# Designing a minibinder against a Bacillales response regulator

The target is a DNA-binding response regulator from Bacillales, possibly just one domain of it.

Target sequence: MPVRFEKIPTKINEKIVLFDPPEIDYIESNEGLSLLHIKGESFPSVSTLTELEARLLPFGFFRCHRSYIVNLQKVREVITWTRNSYSLVLDDTQKSTIPLSKSKMVELKEMLGL

Starting binder sequence: LSYADVFYLVEGLVDEGVSADEIYRIADRFMRRNGASRSQRRFYMNLAKVYVRRRARERAANQ

The two are predicted to dock like this:
């Protein structure tokens, strides 16, 4: 079965802009909107984080925090700040640092083969 | 080979009620036939296993 490419719609200034999943670095929930972070810019989506999580599963995205979804292929580092505080550092140009909840650390380790 | 190819295969097998062990065997054969490297097969299989287990939990919660 050939891999189908599936674009993610966003809306900015009355335009719909479509992005390929590999372009997305991470997604955050902010003030009730899902914001796609792409090369240091933010693009709002009409989809909830839960809807985006399901849609992006085929592309290796991971709900790392209740308010964040990350592209696993762009994760460079996992930082432990305390026993209960973790972050993911991405290899994007901004070196974005995204929270990783304690409850999701176990699943992340399994996905990474740790 | 991309994970999406593996994911859609696995999703379909879960929907058909195929057992987890058989799904993993099928996914492995699929990846090998499509020339996936050992590291790709490990990574994609890890993702698939997490998905299959999640689907099993969801199905159990609905019963």
């Amino acid at each position: 079965m050939p891999v189908r490419f599936e674009k993610i719609p966003t809306k900015i200034n009355e335009k719909i802009v479509l992005f390929d999943p590999p372009e997305i670095d991470y997604i955050e929930s902010n003030e009730g909107l899902s914001l796609l972070h792409i090369k240091g810019e933010s693009f709002p989506s009409v989809s909830t984080l839960t809807e985006l999580e399901a849609r992006l599963l085929p592309f290796g995205f991971f709900r790392c925090h209740r308010s964040y979804i990350v592209n696993l292929q762009k994760v460079r580092e996992v930082i432990t700040w305390t026993r209960n505080s973790y972050s993911l550092v991405l290899d994007d140009t901004q070196k974005s640092t995204i929270p990783l909840s304690k409850s999701k650390m176990v699943e992340l380790k399994e996905m990474l083969g740790l | 080979l991309s994970y999406a190819d593996v994911f859609y295969l696995v999703e379909g097998l879960v929907d058909e009620g195929v057992s987890a062990d058989e799904i993993y065997r099928i996914a492995d054969r699929f990846m090998r036939r499509n020339g996936a490297s050992r590291s790709q097969r490990r990574f994609y299989m890890n993702l698939a296993k997490v998905y299959v287990r999640r689907r099993a939990r969801e199905r159990a919660a609905n019963q």

All structures and binding outcomes here come from computer prediction, and none was measured experimentally.

## Trial 1: Ser2Ala and Phe43Leu

The starting binder has no reliable placement on the target, so its contacts are unknown. What happens when its loop residue Ser2 becomes alanine and Phe43, in helix 3, becomes leucine?

The variant is a poorer predicted binder. Its placement is also uncertain, leaving no structural explanation.

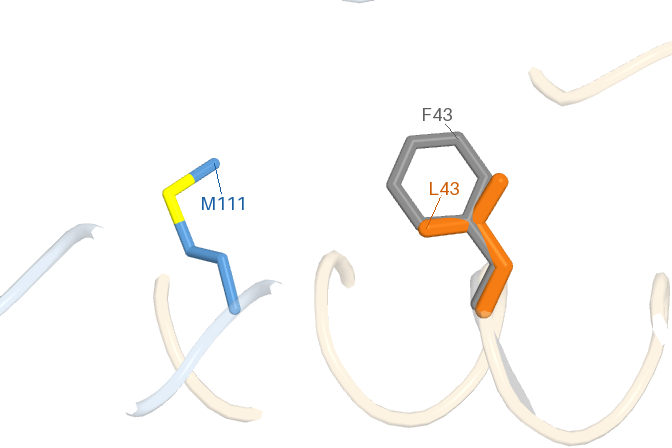
Phe43Leu near target Met111, with the old side chain gray, the new one orange and target residues blue. Throughout, dashed lines are the polar contacts of just the one model drawn; some don't hold up in repeat predictions, and the text doesn't count them.

## Trial 2: Asn46Asp and Arg54Glu

Does the starting binder benefit from two acidic replacements in helix 3?

No, predicted binding weakens. The added negative charge may be unwelcome, but neither design docks clearly enough to tell.

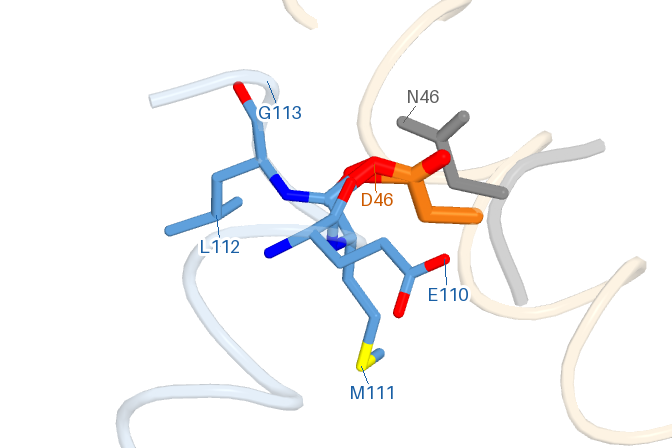
Asn46Asp with target Glu110, Met111, Leu112 and Gly113.

## Trial 3: Phe43Asp and Tyr51Met

Helix 3 trades two aromatic rings for an acid and a flexible nonpolar chain. How does it fare?

This makes a poorer predicted binder, still without a settled position. Losing the rings could cost packing surface, though no contacts confirm it.

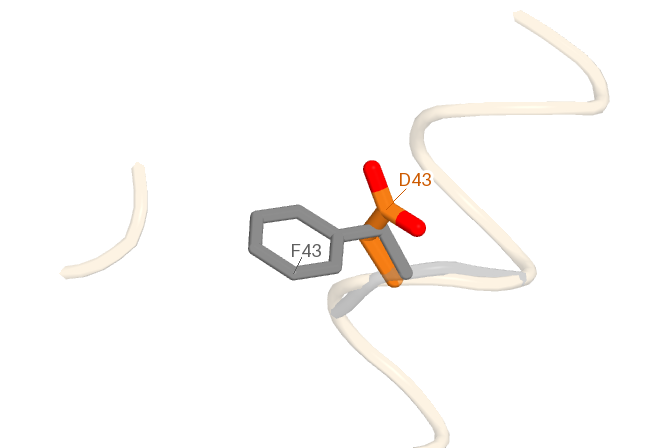
Phe43Asp, with the old binder laid onto the new pose and no target residue close enough to draw.

## Trial 4: Phe43Trp and Arg54Tyr

Here helix 3 gains aromatic bulk and loses a positive charge. Does that help?

Predicted binding falls below that of the start. With the docking still unresolved, the cause is unknown.

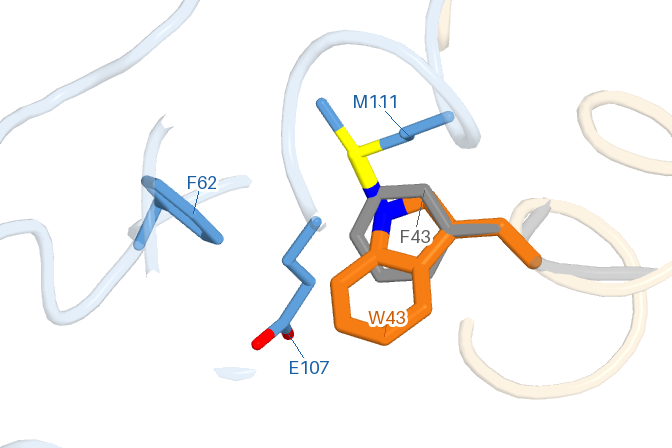
Phe43Trp with target Phe62, Glu107 and Met111, the old binder laid onto the new pose.

## Trial 5: Tyr8Ala and Asn46Arg

What follows from trimming Tyr8 in helix 1 to alanine while placing a long, positive side chain in helix 3?

The result is a poorer predicted binder, with no dependable interface to explain why.

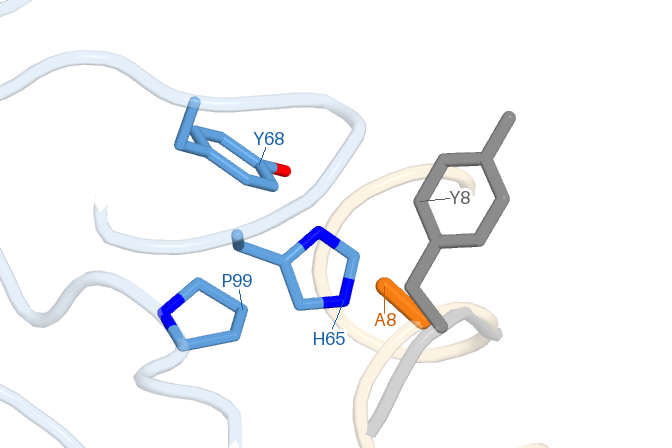
Tyr8Ala with target His65, Tyr68 and Pro99, the old binder laid onto the new pose.

## Trial 6: Phe7Tyr and Val50Lys

Phe7 in helix 1 gains a hydroxyl, and nonpolar Val50 in helix 3 becomes charged. Is the extra polarity useful?

The pair gives a poorer predicted binder, again of uncertain placement. The starting design remains the current lead.

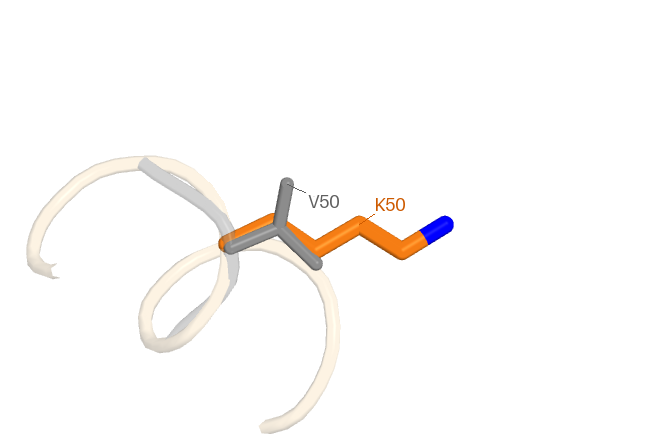
Val50Lys, with the old binder laid onto the new pose and no target residue within drawing range.

## Trial 7: Glu16Gln and Arg42Gln

An acid in helix 1 and a base in helix 3 both become neutral glutamine, preserving net charge. What is the effect?

This is a far better predicted binder, now with a defined position on the target, and it becomes the current lead. Neither glutamine touches the target steadily, so their contacts do not explain the gain. The effect may be indirect, through the binder's own helices, and cannot be credited to either replacement alone.

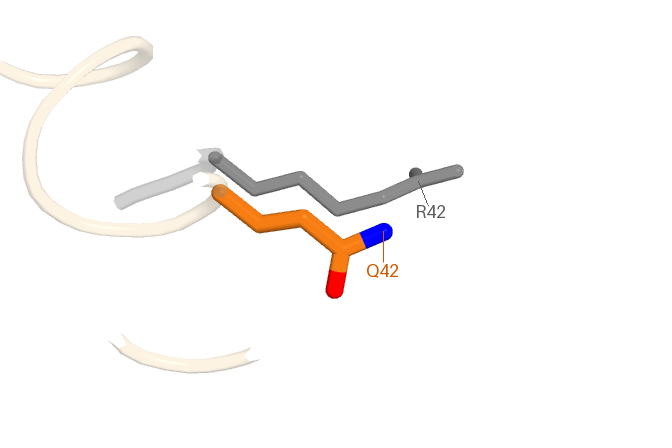
Arg42Gln, with no target residue near enough to show.

## Trial 8: Phe43Leu

In the current lead, Phe43 rests against target Gln73. Can leucine do the same job?

The variant is a far poorer predicted binder, and its placement becomes unreliable. Leucine is still hydrophobic but is smaller and lacks a flat face, suggesting that the ring's reach or shape matters.

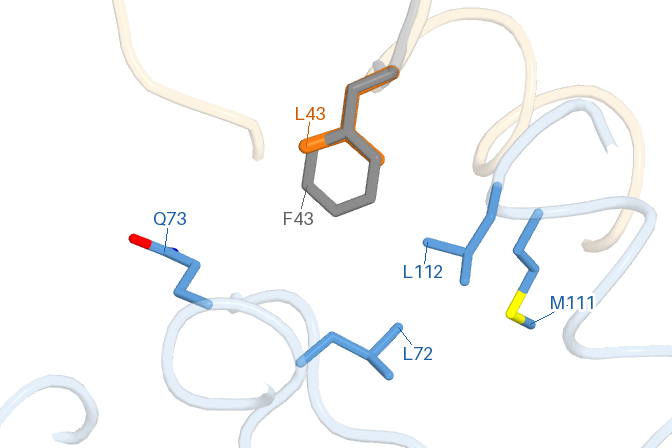
Phe43Leu with target Leu72, Gln73, Met111 and Leu112.

## Trial 9: Asn46Arg and Val50Tyr

Binder Asn46 lies against target Met111, and Val50, one turn along, touches target Glu107 and Met111. What if both grow larger?

Predicted binding drops sharply, and no clear docking remains. Two bulky side chains may crowd this patch, though the pair does not reveal each one's share.

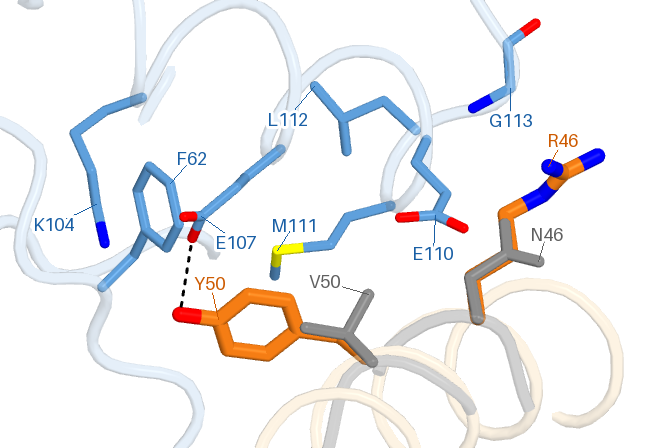
Val50Tyr and Asn46Arg with target residues including Glu107, Glu110 and Met111.

## Trial 10: Tyr3Val and Leu47Trp

Binder Tyr3 in helix 1 touches target Pro58, while Leu47 in helix 3 meets target Met111. How does shrinking the first and enlarging the second work out?

It yields a much poorer predicted binder with no trustworthy placement. Valine may fall short of the proline, tryptophan may be too large beside the methionine, or both.

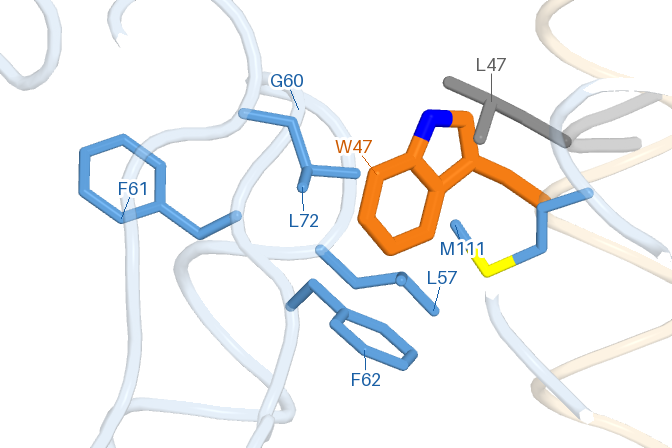
Leu47Trp with target residues including Leu57, Phe62, Leu72 and Met111.

## Trial 11: Tyr8Gln

Binder Tyr8 leans on target Arg4 and Pro58, both in loops. Will glutamine serve there?

This one replacement makes a far poorer predicted binder and leaves the docking uncertain. Aromatic rings pack well against proline and arginine, and a flexible amide probably cannot supply the same surface.

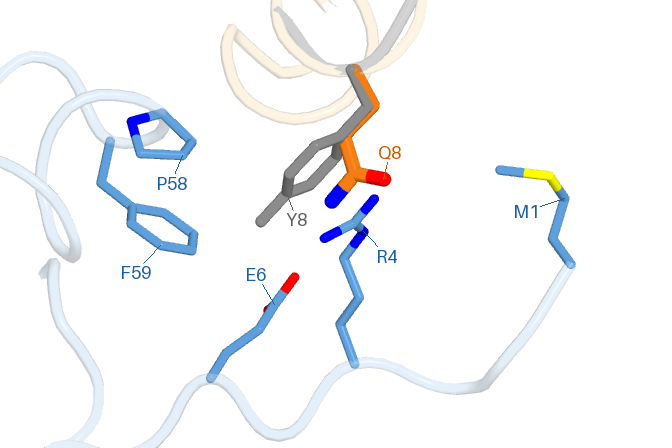
Tyr8Gln with target residues including Arg4, Pro58 and Phe59, the variant laid onto the earlier design's pose.

## Trial 12: Asp5Glu and Val50Pro

Asp5 in binder helix 1 has no lasting target contact, whereas Val50 touches target Glu107 and Met111. What do a longer acid and a proline bring?

Predicted binding is much weaker, and the defined placement disappears. Proline lacks the backbone NH needed for helical hydrogen bonding, so distortion of helix 3 is plausible, although Asp5Glu may contribute.

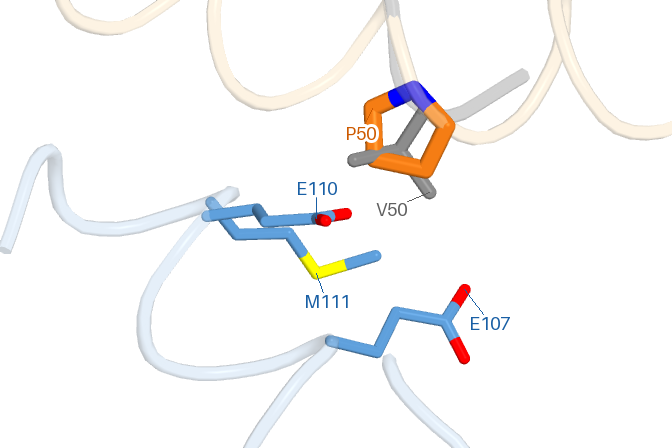
Val50Pro with target Glu107, Glu110 and Met111, the variant laid onto the earlier design's pose.

## Trial 13: Asp15Asn

Asp15 in binder helix 1 makes no consistent contact with the target. Does removing its charge matter?

It does: the variant is a better predicted binder and becomes the current lead, keeping Gln16 and Gln42. Asn15 has no steady target contact either. A change in the binder's overall or local charge balance might help, but the contacts give no answer.

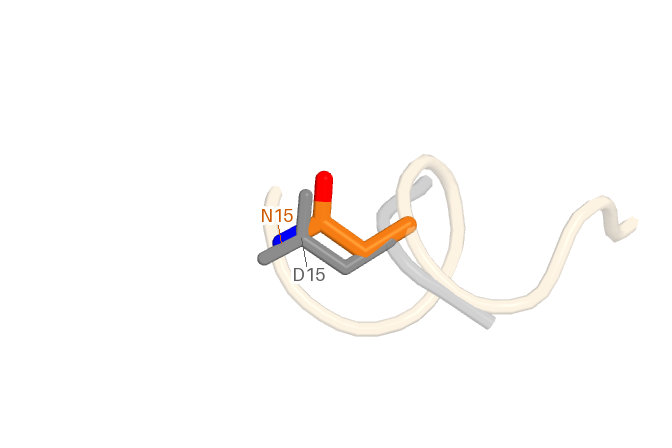
Asp15Asn, with no target residue close enough to appear.

## Trial 14: Leu47Met

Binder Leu47 sits against target Met111. How does an unbranched side chain of similar size compare?

Methionine gives a poorer predicted binder. It still touches target Met111, but binder Phe43 loses its contact with target Gln73. The more flexible chain may support the surrounding packing less well.

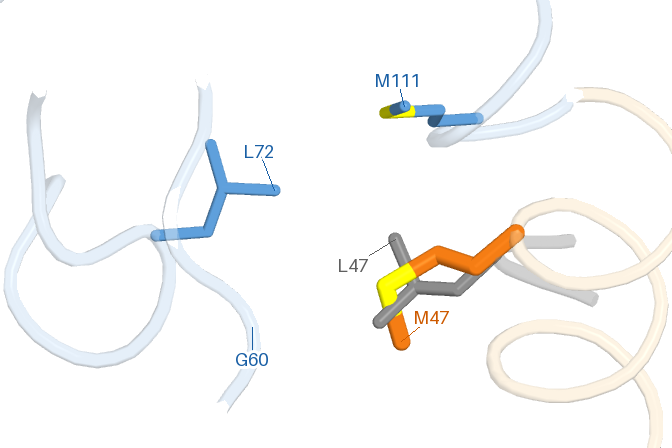
Leu47Met with target Gly60, Leu72 and Met111.

## Trial 15: Phe7His

Binder Phe7 covers target Leu57 and Pro58. Can histidine's ring stand in?

The outcome is a far poorer predicted binder. His7 touches the same residues, while binder Phe43 loses target Gln73. A smaller, polar ring probably suits this nonpolar patch less well, even with the same neighbors.

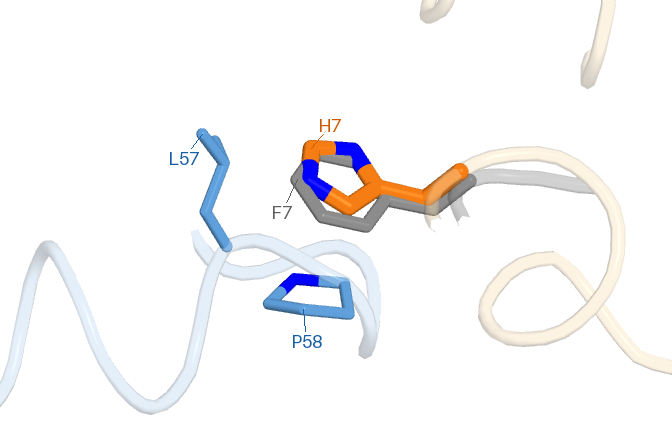
Phe7His with target Leu57 and Pro58.

## Trial 16: Val50Tyr

Val50, which touches target Glu107 and Met111, now becomes tyrosine with no accompanying replacement. What does this do to the current lead?

It makes a far poorer predicted binder. Tyr50 keeps both contacts, reaches target Glu110 and hydrogen-bonds to target Glu107, but binder Ala4 stops packing against target Pro58. The large ring may shift the binder, gaining contacts locally at the expense of the fit of helix 1.

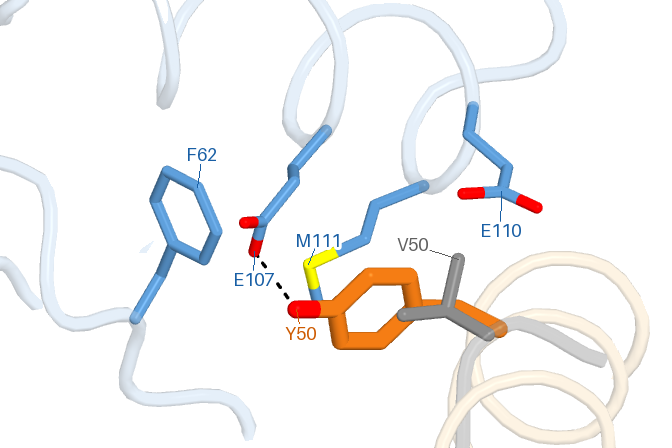
Val50Tyr with target Phe62, Glu107, Glu110 and Met111.

## Trial 17: Ala4Ser and Asp28Glu

Ala4 in binder helix 1 nestles against target Pro58 and Phe59, with a backbone-to-backbone hydrogen bond to Pro58. Asp28 in helix 2 has no steady target contact. What comes of adding a hydroxyl to one and lengthening the other?

The variant is a better predicted binder, and both replacements enter the current lead. Ser4 keeps alanine's contacts and Glu28 gains none, so the cause is unclear. Serine seems small enough to fit, and glutamate generally favors helices more than aspartate does, but neither effect is isolated.

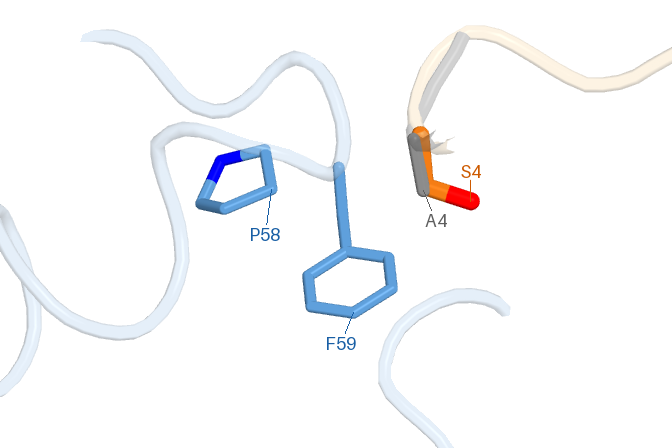
Ala4Ser with target Pro58 and Phe59.

## Trial 18: Leu47Met

With Ser4 and Glu28 in place, Leu47 still rests on target Met111. How does methionine fare in this setting?

This time it gives a far poorer predicted binder, although Met47 keeps that contact. The contacts do not account for the drop, but the two methionine trials together suggest that leucine's branched shape fits better.

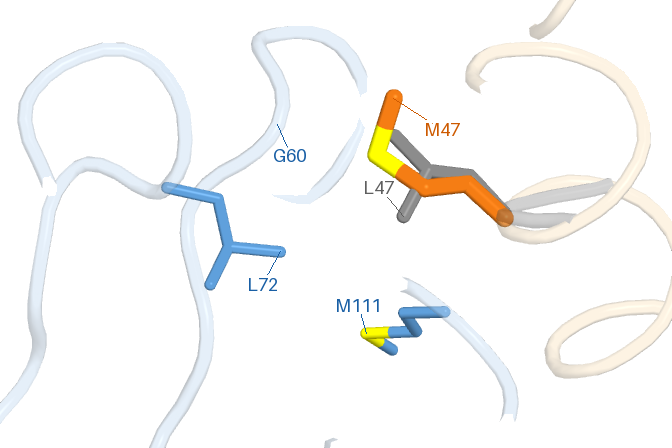
Leu47Met beside target Gly60, Leu72 and Met111.

## The resulting design

The best design is that of trial 17, carrying Ala4Ser, Asp15Asn, Glu16Gln, Asp28Glu and Arg42Gln. It is a far better predicted binder than the start, and its interface is modelled with confidence.

Final binder sequence: LSYSDVFYLVEGLVNQGVSADEIYRIAERFMRRNGASRSQRQFYMNLAKVYVRRRARERAANQ

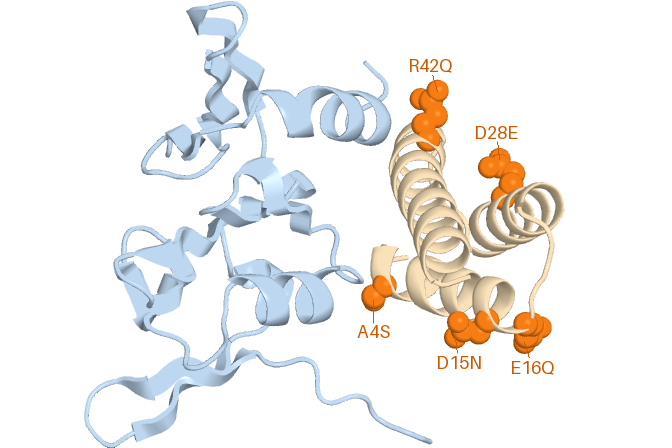
The whole final complex, with the target pale blue, the binder pale orange and side chains that differ from the start as orange spheres.

## What this target wants from a binder

The predictions favor aromatic side chains on binder helix 1 around target Pro58. Tyr3 also touches target Gly60, Phe7 covers target Leu57, and Tyr8 reaches target Arg4. Small Ser4 sits against target Phe59 and hydrogen-bonds to Pro58 through the backbone. The evidence for keeping the rings is clearest at positions 7 and 8.

On binder helix 3, they favor aromatic Phe43 against target Leu72 and Gln73, and modest side chains around target Met111: Asn46, which hydrogen-bonds to its backbone, branched Leu47 and compact Val50. Binder Tyr51 touches target Leu57, while binder Arg53 and Arg54 form salt bridges with target Glu110 and Glu107, respectively. Those three residues are never replaced alone, so their importance is inferred from the model.

The predictions argue against histidine at binder position 7, glutamine at 8, leucine at 43, methionine at 47 and tyrosine at 50, and probably against proline within helix 3. Every gain comes from replacements that preserve the contacts or lie outside them. The favored approach is therefore to keep this close-fitting face and try mild polar changes around it, remembering that an extra contact in one place can cost another elsewhere.